The target is a Na-translocating system protein of the MpsC family from Oceanospirillales, possibly just one domain of it.

Target sequence: MSSIGEFKQELIKDYNVINNKVFGIGAVRQRVEIHDEKLVIIAENKRVPSLSYLKAIDNHTGELANHYLVQGLKKELLDVLTTKYNFDVNAIFKDYDVKAELSCTVIILKKHVHEYLMS

Starting minibinder sequence: SKEEARRKLKEQKEKLEKAIKAGPKEGKKVKPEVVLALLKLIQNPDFNEEAEKDAKELIKVINQ

Predicted starting complex, target first:
Amino acid sequence: MSSIGEFKQELIKDYNVINNKVFGIGAVRQRVEIHDEKLVIIAENKRVPSLSYLKAIDNHTGELANHYLVQGLKKELLDVLTTKYNFDVNAIFKDYDVKAELSCTVIILKKHVHEYLMS
Amino acid sequence: SKEEARRKLKEQKEKLEKAIKAGPKEGKKVKPEVVLALLKLIQNPDFNEEAEKDAKELIKVINQ
């Protein structure tokens, strides 16, 4: 049985590894909140300079690149959640506020989070 | 090293050119690998004015 604190710390570590792999930079000041079947990760993510550059040259191409990077992040996160944590994932939502440099990731599981952590 | 980064830049340019020759679009949609290869080129630490010119030309081809 993993404590909730230990789980959150490990998830933050995995989240940062994934962010670094996909965007080339990790996140900071991550906070994981648990609400029934929902995991909410709020993190500070610096703007990706190459993506900002691309959007400045051609916004459409830059937005498309961002879309594909986010899809990649969701795939990597899903793989970790299912293989390492044995979670049954229903959905993953992700959004990013450029001005605030804050990201929000919401993971919806098929069961309450505590049911997975009690095993 | 700088030499390794320059070699990688050449490889990235070649991969992007190859992806574009294979067809940058599937229907009206730009293929993910083309857009991501372009981003990877821009991320190279030795990205310079010559590479910038190439990137802008490739964006024009992608948007045709």

All structures and binding outcomes here are computed, reflecting how good an interface looks in prediction, and none has been tested by experiment.

What does P45Y, in the loop between the binder's second and third helices, do to the starting design? It is predicted to diminish binding sharply. Pro45 has no lasting contact with the target, yet with tyrosine the binder cannot be placed reliably. Proline restricts the backbone, so it may help hold this loop in shape. The starting design remains the reference, the best so far, against which each candidate is compared.

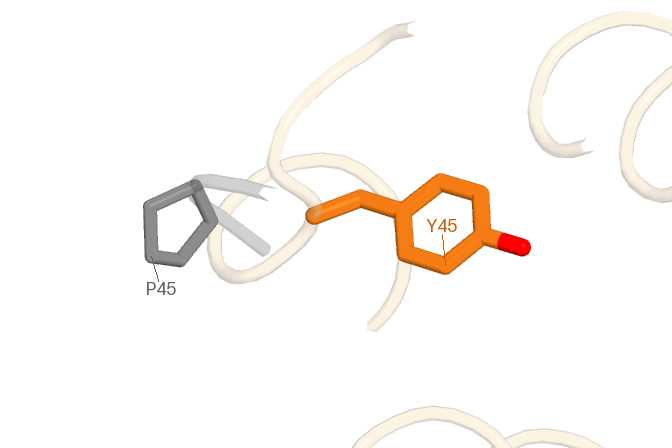
P45Y is laid onto the earlier design's pose with the old side chain in gray and the new in orange; target residues, blue in these close-ups, are too distant to appear. Throughout, dashed lines are the polar contacts of just the one model drawn; the discussion ignores those that don't recur across predictions.

How does K56D, in the binder's third helix, fare? Predicted binding is greatly diminished. Lys56 lies against the target's Ile57, and the aspartate candidate has no dependable bound position. Lysine's long hydrocarbon stem can cover a nonpolar neighbor, whereas aspartate probably offers too little surface and brings its charge too close.

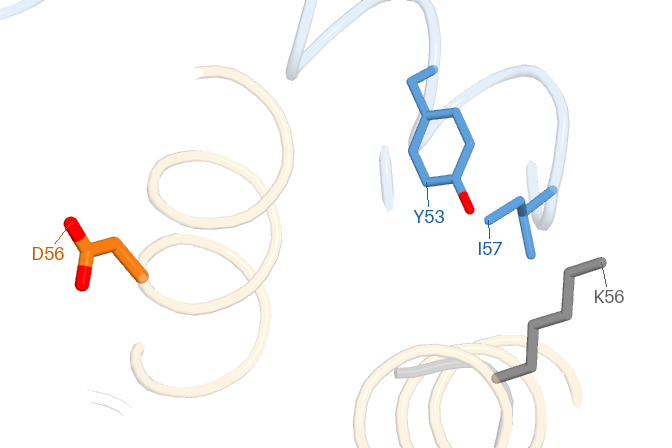
K56D is laid onto the earlier design's pose, with target Tyr53 and Ile57.

What follows from Q43V in the binder's second helix? This substitution is predicted to diminish binding severely. Gln43 both rests against the target's Ser50 and hydrogen-bonds to it. Valine is shorter and has no polar group to make that bond, which may be why the model no longer settles on a complex.

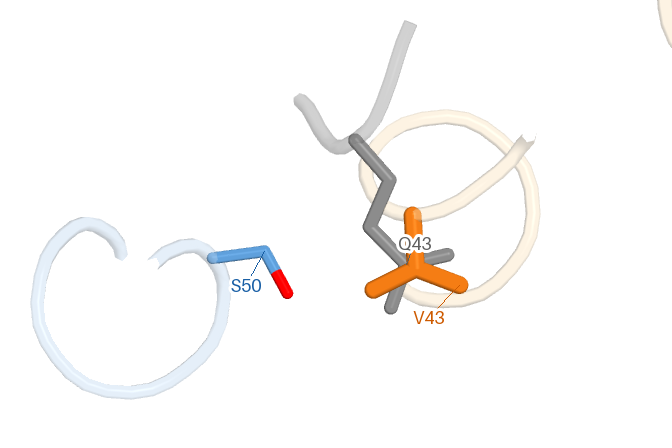
Q43V is shown with target Ser50.

What about I42F, one position earlier in that helix? The candidate is predicted to diminish binding. Ile42 nestles among the target's Ser50, Tyr53 and Leu54, while the placement of the phenylalanine version is uncertain. Both side chains are hydrophobic, so the likely difficulty is shape: a broad, rigid ring may not fit where a compact branched chain does.

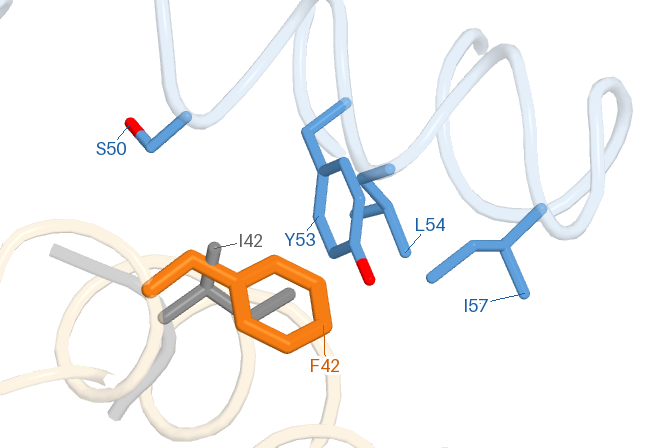
I42F is shown with target Ser50, Tyr53, Leu54 and Ile57.

Does K8M, in the binder's first helix, make a difference? Predicted binding is essentially unchanged. Neither lysine nor methionine holds a contact with the target here, so the added hydrophobic character apparently has nothing to act on. The reference keeps Lys8.

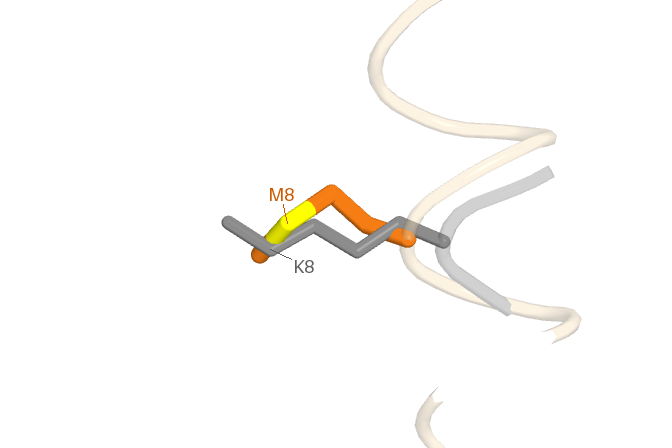
K8M is shown with no target residue near enough to draw.

How does the binder respond to F47Q in the loop before its third helix? The substitution is predicted to diminish binding by a wide margin. Phe47 leans on the target's Tyr53, and with glutamine no trustworthy complex emerges. An aromatic pairing is removed, but a single candidate cannot show whether that loss or something particular to glutamine is responsible.

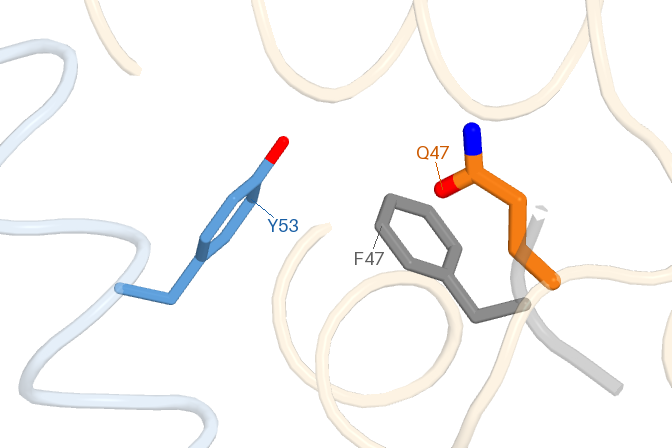
F47Q is laid onto the earlier design's pose, with target Tyr53.

What is the effect of L39K, in the binder's second helix? Binding is expected to diminish. Leu39 sits against the target's Ser50, Leu51 and Leu69, a largely nonpolar patch, and the lysine candidate has no well-defined place on the target. Burying a charged amine among leucines is costly, which is the probable cause.

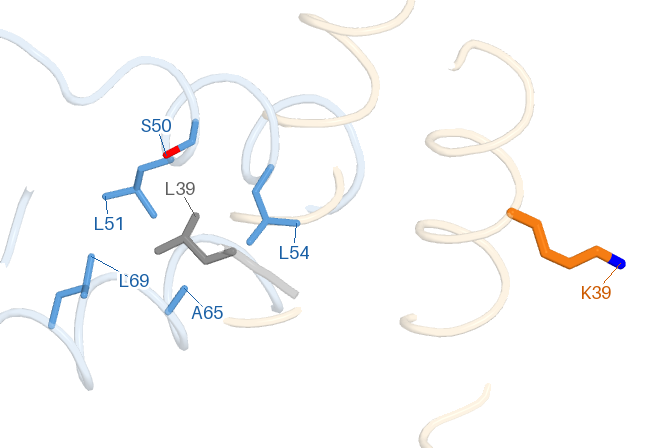
L39K is laid onto the earlier design's pose, with target Ser50, Leu51, Leu54, Ala65 and Leu69.

What comes of reversing a charge in the binder's first helix with E17R? It is predicted to boost binding. Neither Glu17 nor Arg17 makes a sustained contact with the target, so the contacts do not explain the gain. An effect on the binder's own fold or charge balance is possible. The E17R candidate becomes the reference.

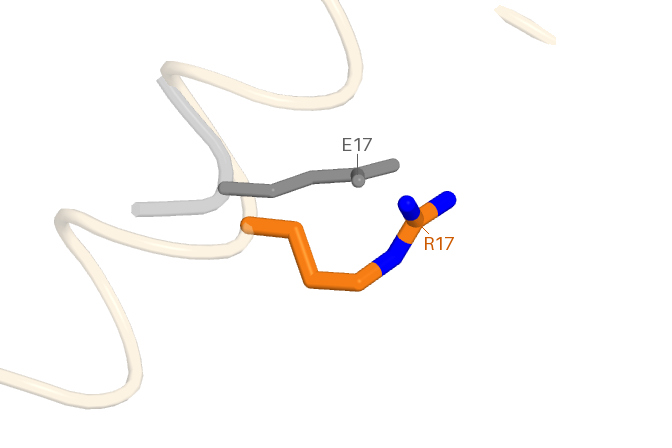
E17R is shown with no target residue within drawing range.

With Arg17 in place, what does V35D do in the binder's second helix? It is predicted to diminish binding drastically. Val35 fits against the target's Ala65 and Tyr68, and the aspartate version cannot be positioned with confidence. A methyl group and an aromatic face offer little to a carboxylate, which would presumably have to shed water without compensation.

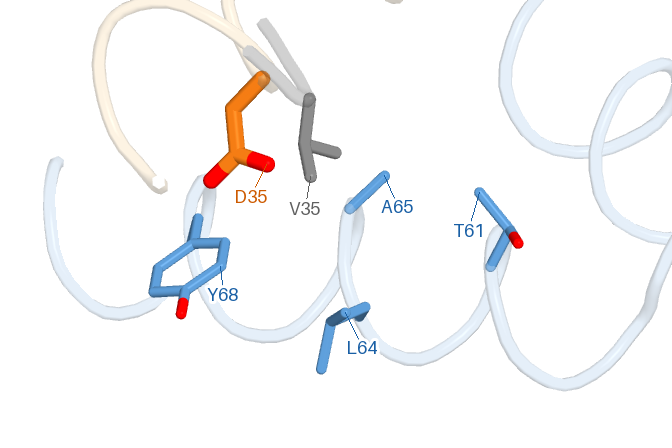
V35D is laid onto the earlier design's pose, with target Thr61, Leu64, Ala65 and Tyr68.

How does E52R, a charge reversal in the binder's third helix, turn out? The prediction is for greatly diminished binding. Glu52 lies along the target's Tyr53 and hydrogen-bonds to it, whereas the arginine candidate yields no reliable arrangement. Glutamate can accept a bond from the tyrosine hydroxyl. Arginine is longer and donates hydrogen bonds, so it probably cannot reproduce that fit.

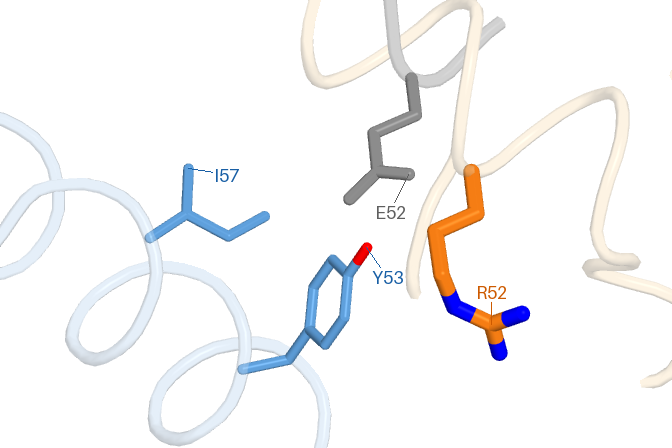
E52R is shown with target Tyr53 and Ile57.

What happens with P32M in the binder's second helix? This candidate is predicted to boost binding substantially. Met32 rests on the target's Tyr68, as Pro32 does, but the surrounding interface shifts. The binder's Leu36 picks up contact with target Tyr68, its Glu52 with target Ile57, and its Ile62 with target Thr61. Meanwhile the binder's Val30 gives up its contact with target Leu64 and its backbone hydrogen bond to Tyr68.

A flexible methionine may mold itself to the ring better than proline and let both helices settle more closely, apparently outweighing the lost bond. E17R/P32M is now the reference.

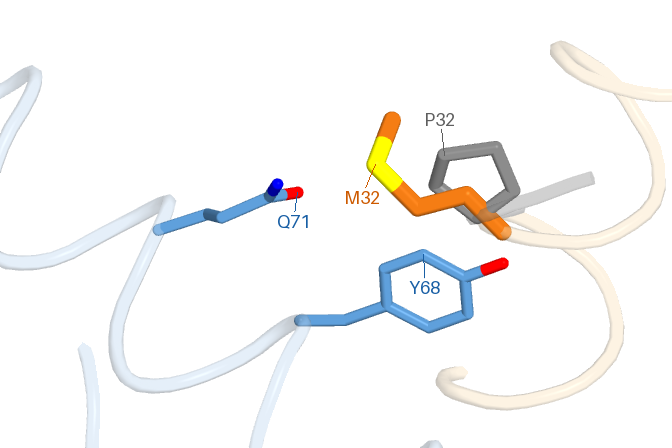
P32M is shown with target Tyr68 and Gln71.

What does lengthening an acidic side chain with D46E do in the binder's loop? It is predicted to diminish binding steeply. Neither residue steadily touches the target, but the binder's third helix loses ground: Glu52 parts from target Ile57, and Ile59 and Ile62 part from target Thr61. Aspartate often steadies a turn by bonding to nearby backbone, so the longer glutamate may disturb how the loop positions that helix.

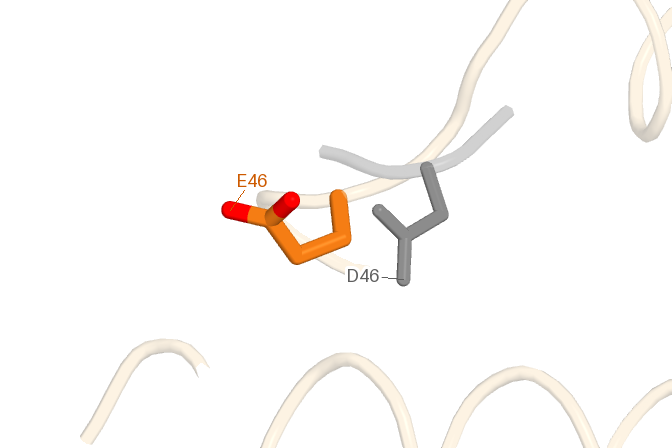
D46E is shown with no target residue close enough to include.

Does L9F, in the binder's first helix, change the prediction? Modelled binding stays about level. Leucine and phenylalanine both lack a persistent target contact here. The binder's Glu52 slips off target Ile57 without evident cost, suggesting that this contact alone matters little. Leu9 is retained.

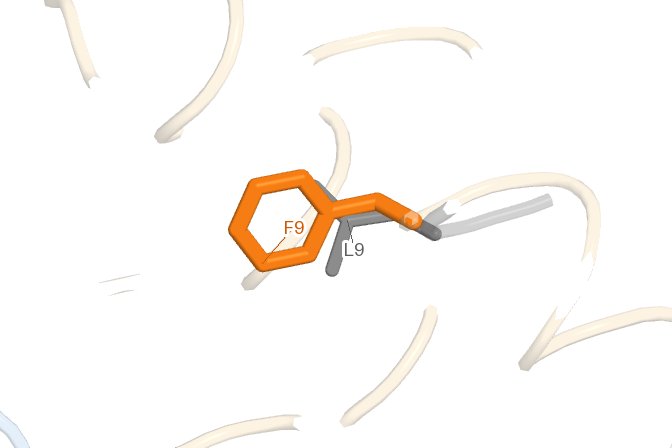
L9F is shown with no target residue nearby to draw.

And A5L, nearer the start of the same helix? No real change in binding is predicted. Like alanine, the larger leucine does not engage the target, and again the binder's Glu52 loses touch with target Ile57. Extra bulk seems tolerated here but unrewarded, and the reference keeps Ala5.

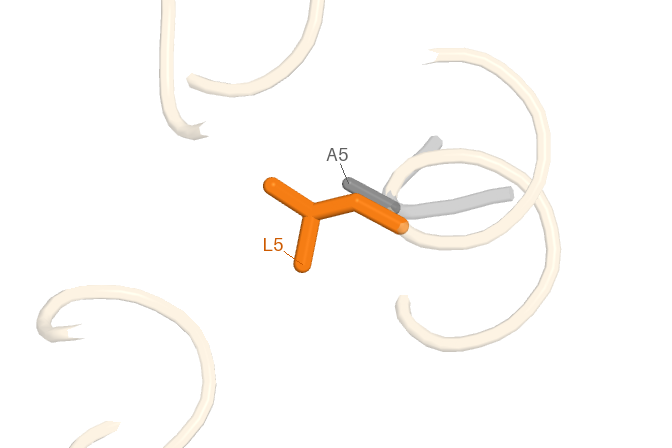
A5L is shown with no target residue in range.

What does Q43Y do in the binder's second helix? Tyrosine is predicted to diminish binding. It still lies against the target's Ser50 but lacks the hydrogen bond that Gln43 makes, and the binder's contact between Glu52 and target Ile57 also lapses. Together with Q43V, this suggests that covering Ser50 is not enough and that a well-placed polar group matters.

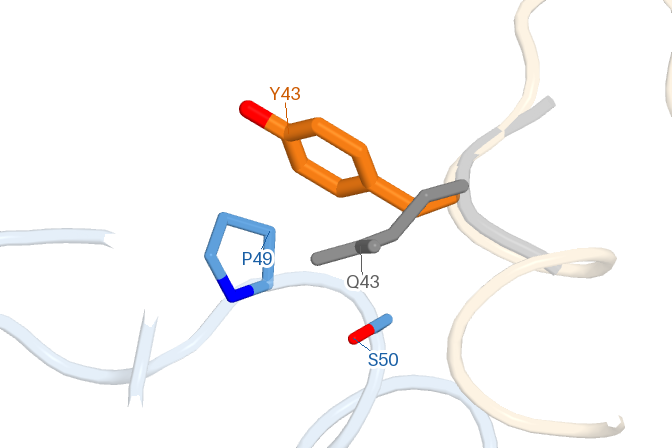
Q43Y is shown with target Pro49 and Ser50.

How does M32W, in the binder's second helix, compare with the reference? It is predicted to diminish binding heavily. Met32 sits on the target's Tyr68, while the tryptophan candidate finds no convincing bound arrangement. Since methionine outperforms both proline and tryptophan, the site appears to suit a pliable side chain of moderate size, and the rigid double ring may be too bulky.

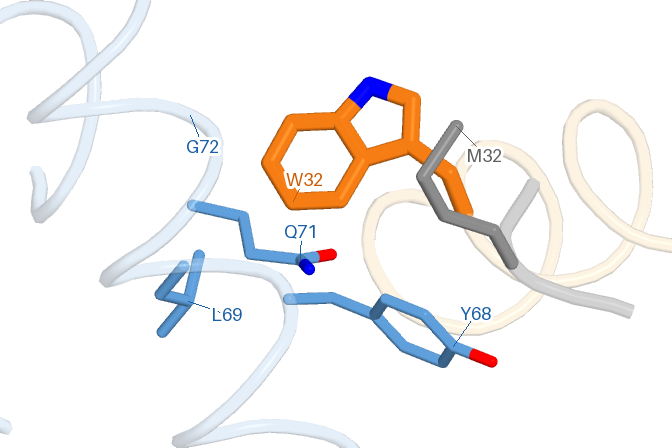
M32W is shown with target Tyr68, Leu69, Gln71 and Gly72.

What results from E3P, near the binder's amino terminus? Binding is predicted to hold roughly steady. Neither residue has a stable contact with the target. Proline usually disrupts helices but is often accepted in their first turn, which may be why it passes here. The substitution is not carried forward.

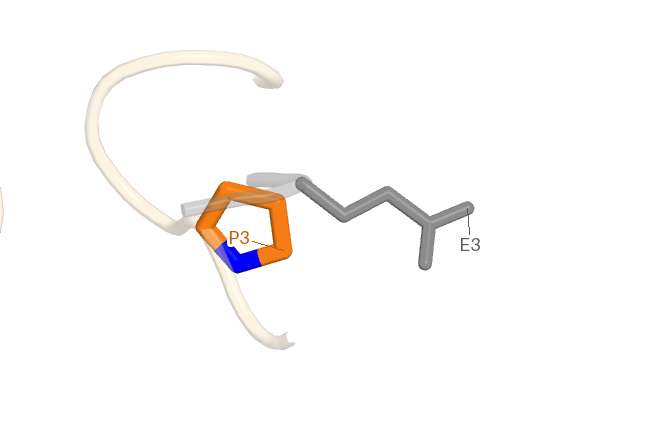
E3P is shown with no target residue close enough to appear.

What is the outcome of shortening a side chain in the binder's third helix with E52D? Predicted binding diminishes sharply. Asp52 still hydrogen-bonds to the target's Tyr53, but it loses the packing that Glu52 has against Tyr53 and Ile57. Keeping the charge and the bond is therefore insufficient. Taken with E52R, this points to a need for both glutamate's acidic tip and its particular reach.

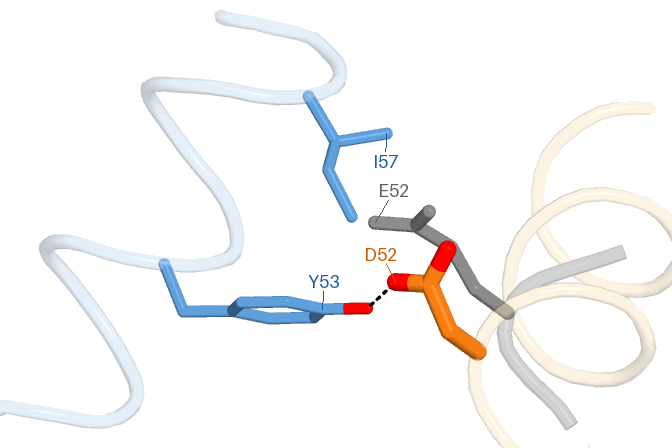
E52D is shown with target Tyr53 and Ile57.

How does F47E, in the binder's loop, fare? It leaves predicted binding about the same, so Phe47 stays. Glu47 does not keep phenylalanine's contact with target Tyr53, and the binder also loses Ile42's packing and Gln43's hydrogen bond at target Ser50. The aromatic pairing thus seems dispensable in this reference, and that hydrogen bond may not be the whole explanation at position 43. The contacts do not account for the contrast with F47Q, although that candidate lacks Arg17 and Met32.

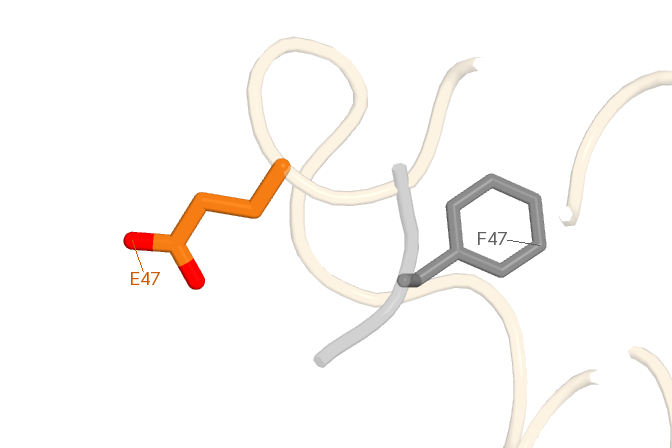
F47E is shown with the old binder laid onto the new pose and no target residue near enough to draw.

The best design overall is E17R/P32M, which has a confidently modelled interface and is predicted to boost binding greatly over the start.

Final sequence: SKEEARRKLKEQKEKLRKAIKAGPKEGKKVKMEVVLALLKLIQNPDFNEEAEKDAKELIKVINQ

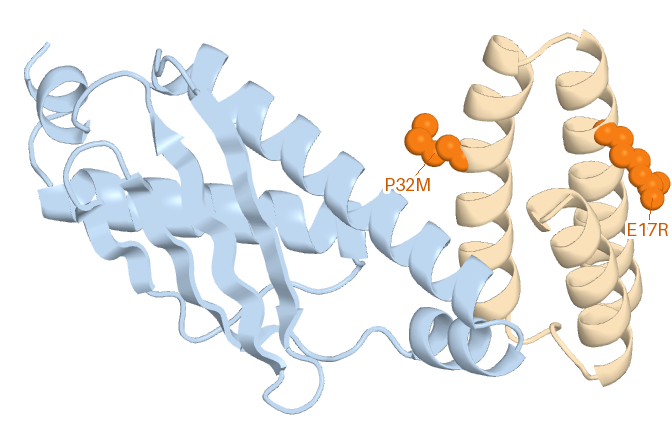
The whole final complex has the target in pale blue, the binder in pale orange and the side chains that differ from the start as orange spheres.

Against this target, the predictions favor two helices covering a mostly nonpolar helical surface. On the binder's second helix, flexible Met32 meets target Tyr68, and Val35 and Leu36 cover Ala65, Tyr68 and Leu69. The binder's Leu38, Leu39 and Ile42 fill the region around target Ser50, Leu51, Tyr53 and Leu54. Aliphatic side chains are favored along this face, while charges at 35 and 39 and large rings at 32 and 42 are best avoided.

The polar positions appear to need the right length as well as the right chemistry: binder Gln43 for target Ser50, Glu52 for target Tyr53, and the long stem of Lys56 over target Ile57. The binder's Ile59 and Ile62 rest on target Thr61, and its Asn63 hydrogen-bonds to target Asp58 and Thr61, though no substitution tests these positions.

In the binder's loop, the predictions favor keeping Pro45 and Asp46 even without direct contacts, while the evidence on Phe47 is mixed. The first helix tolerates the changes tried, and only Arg17 brings a predicted gain there.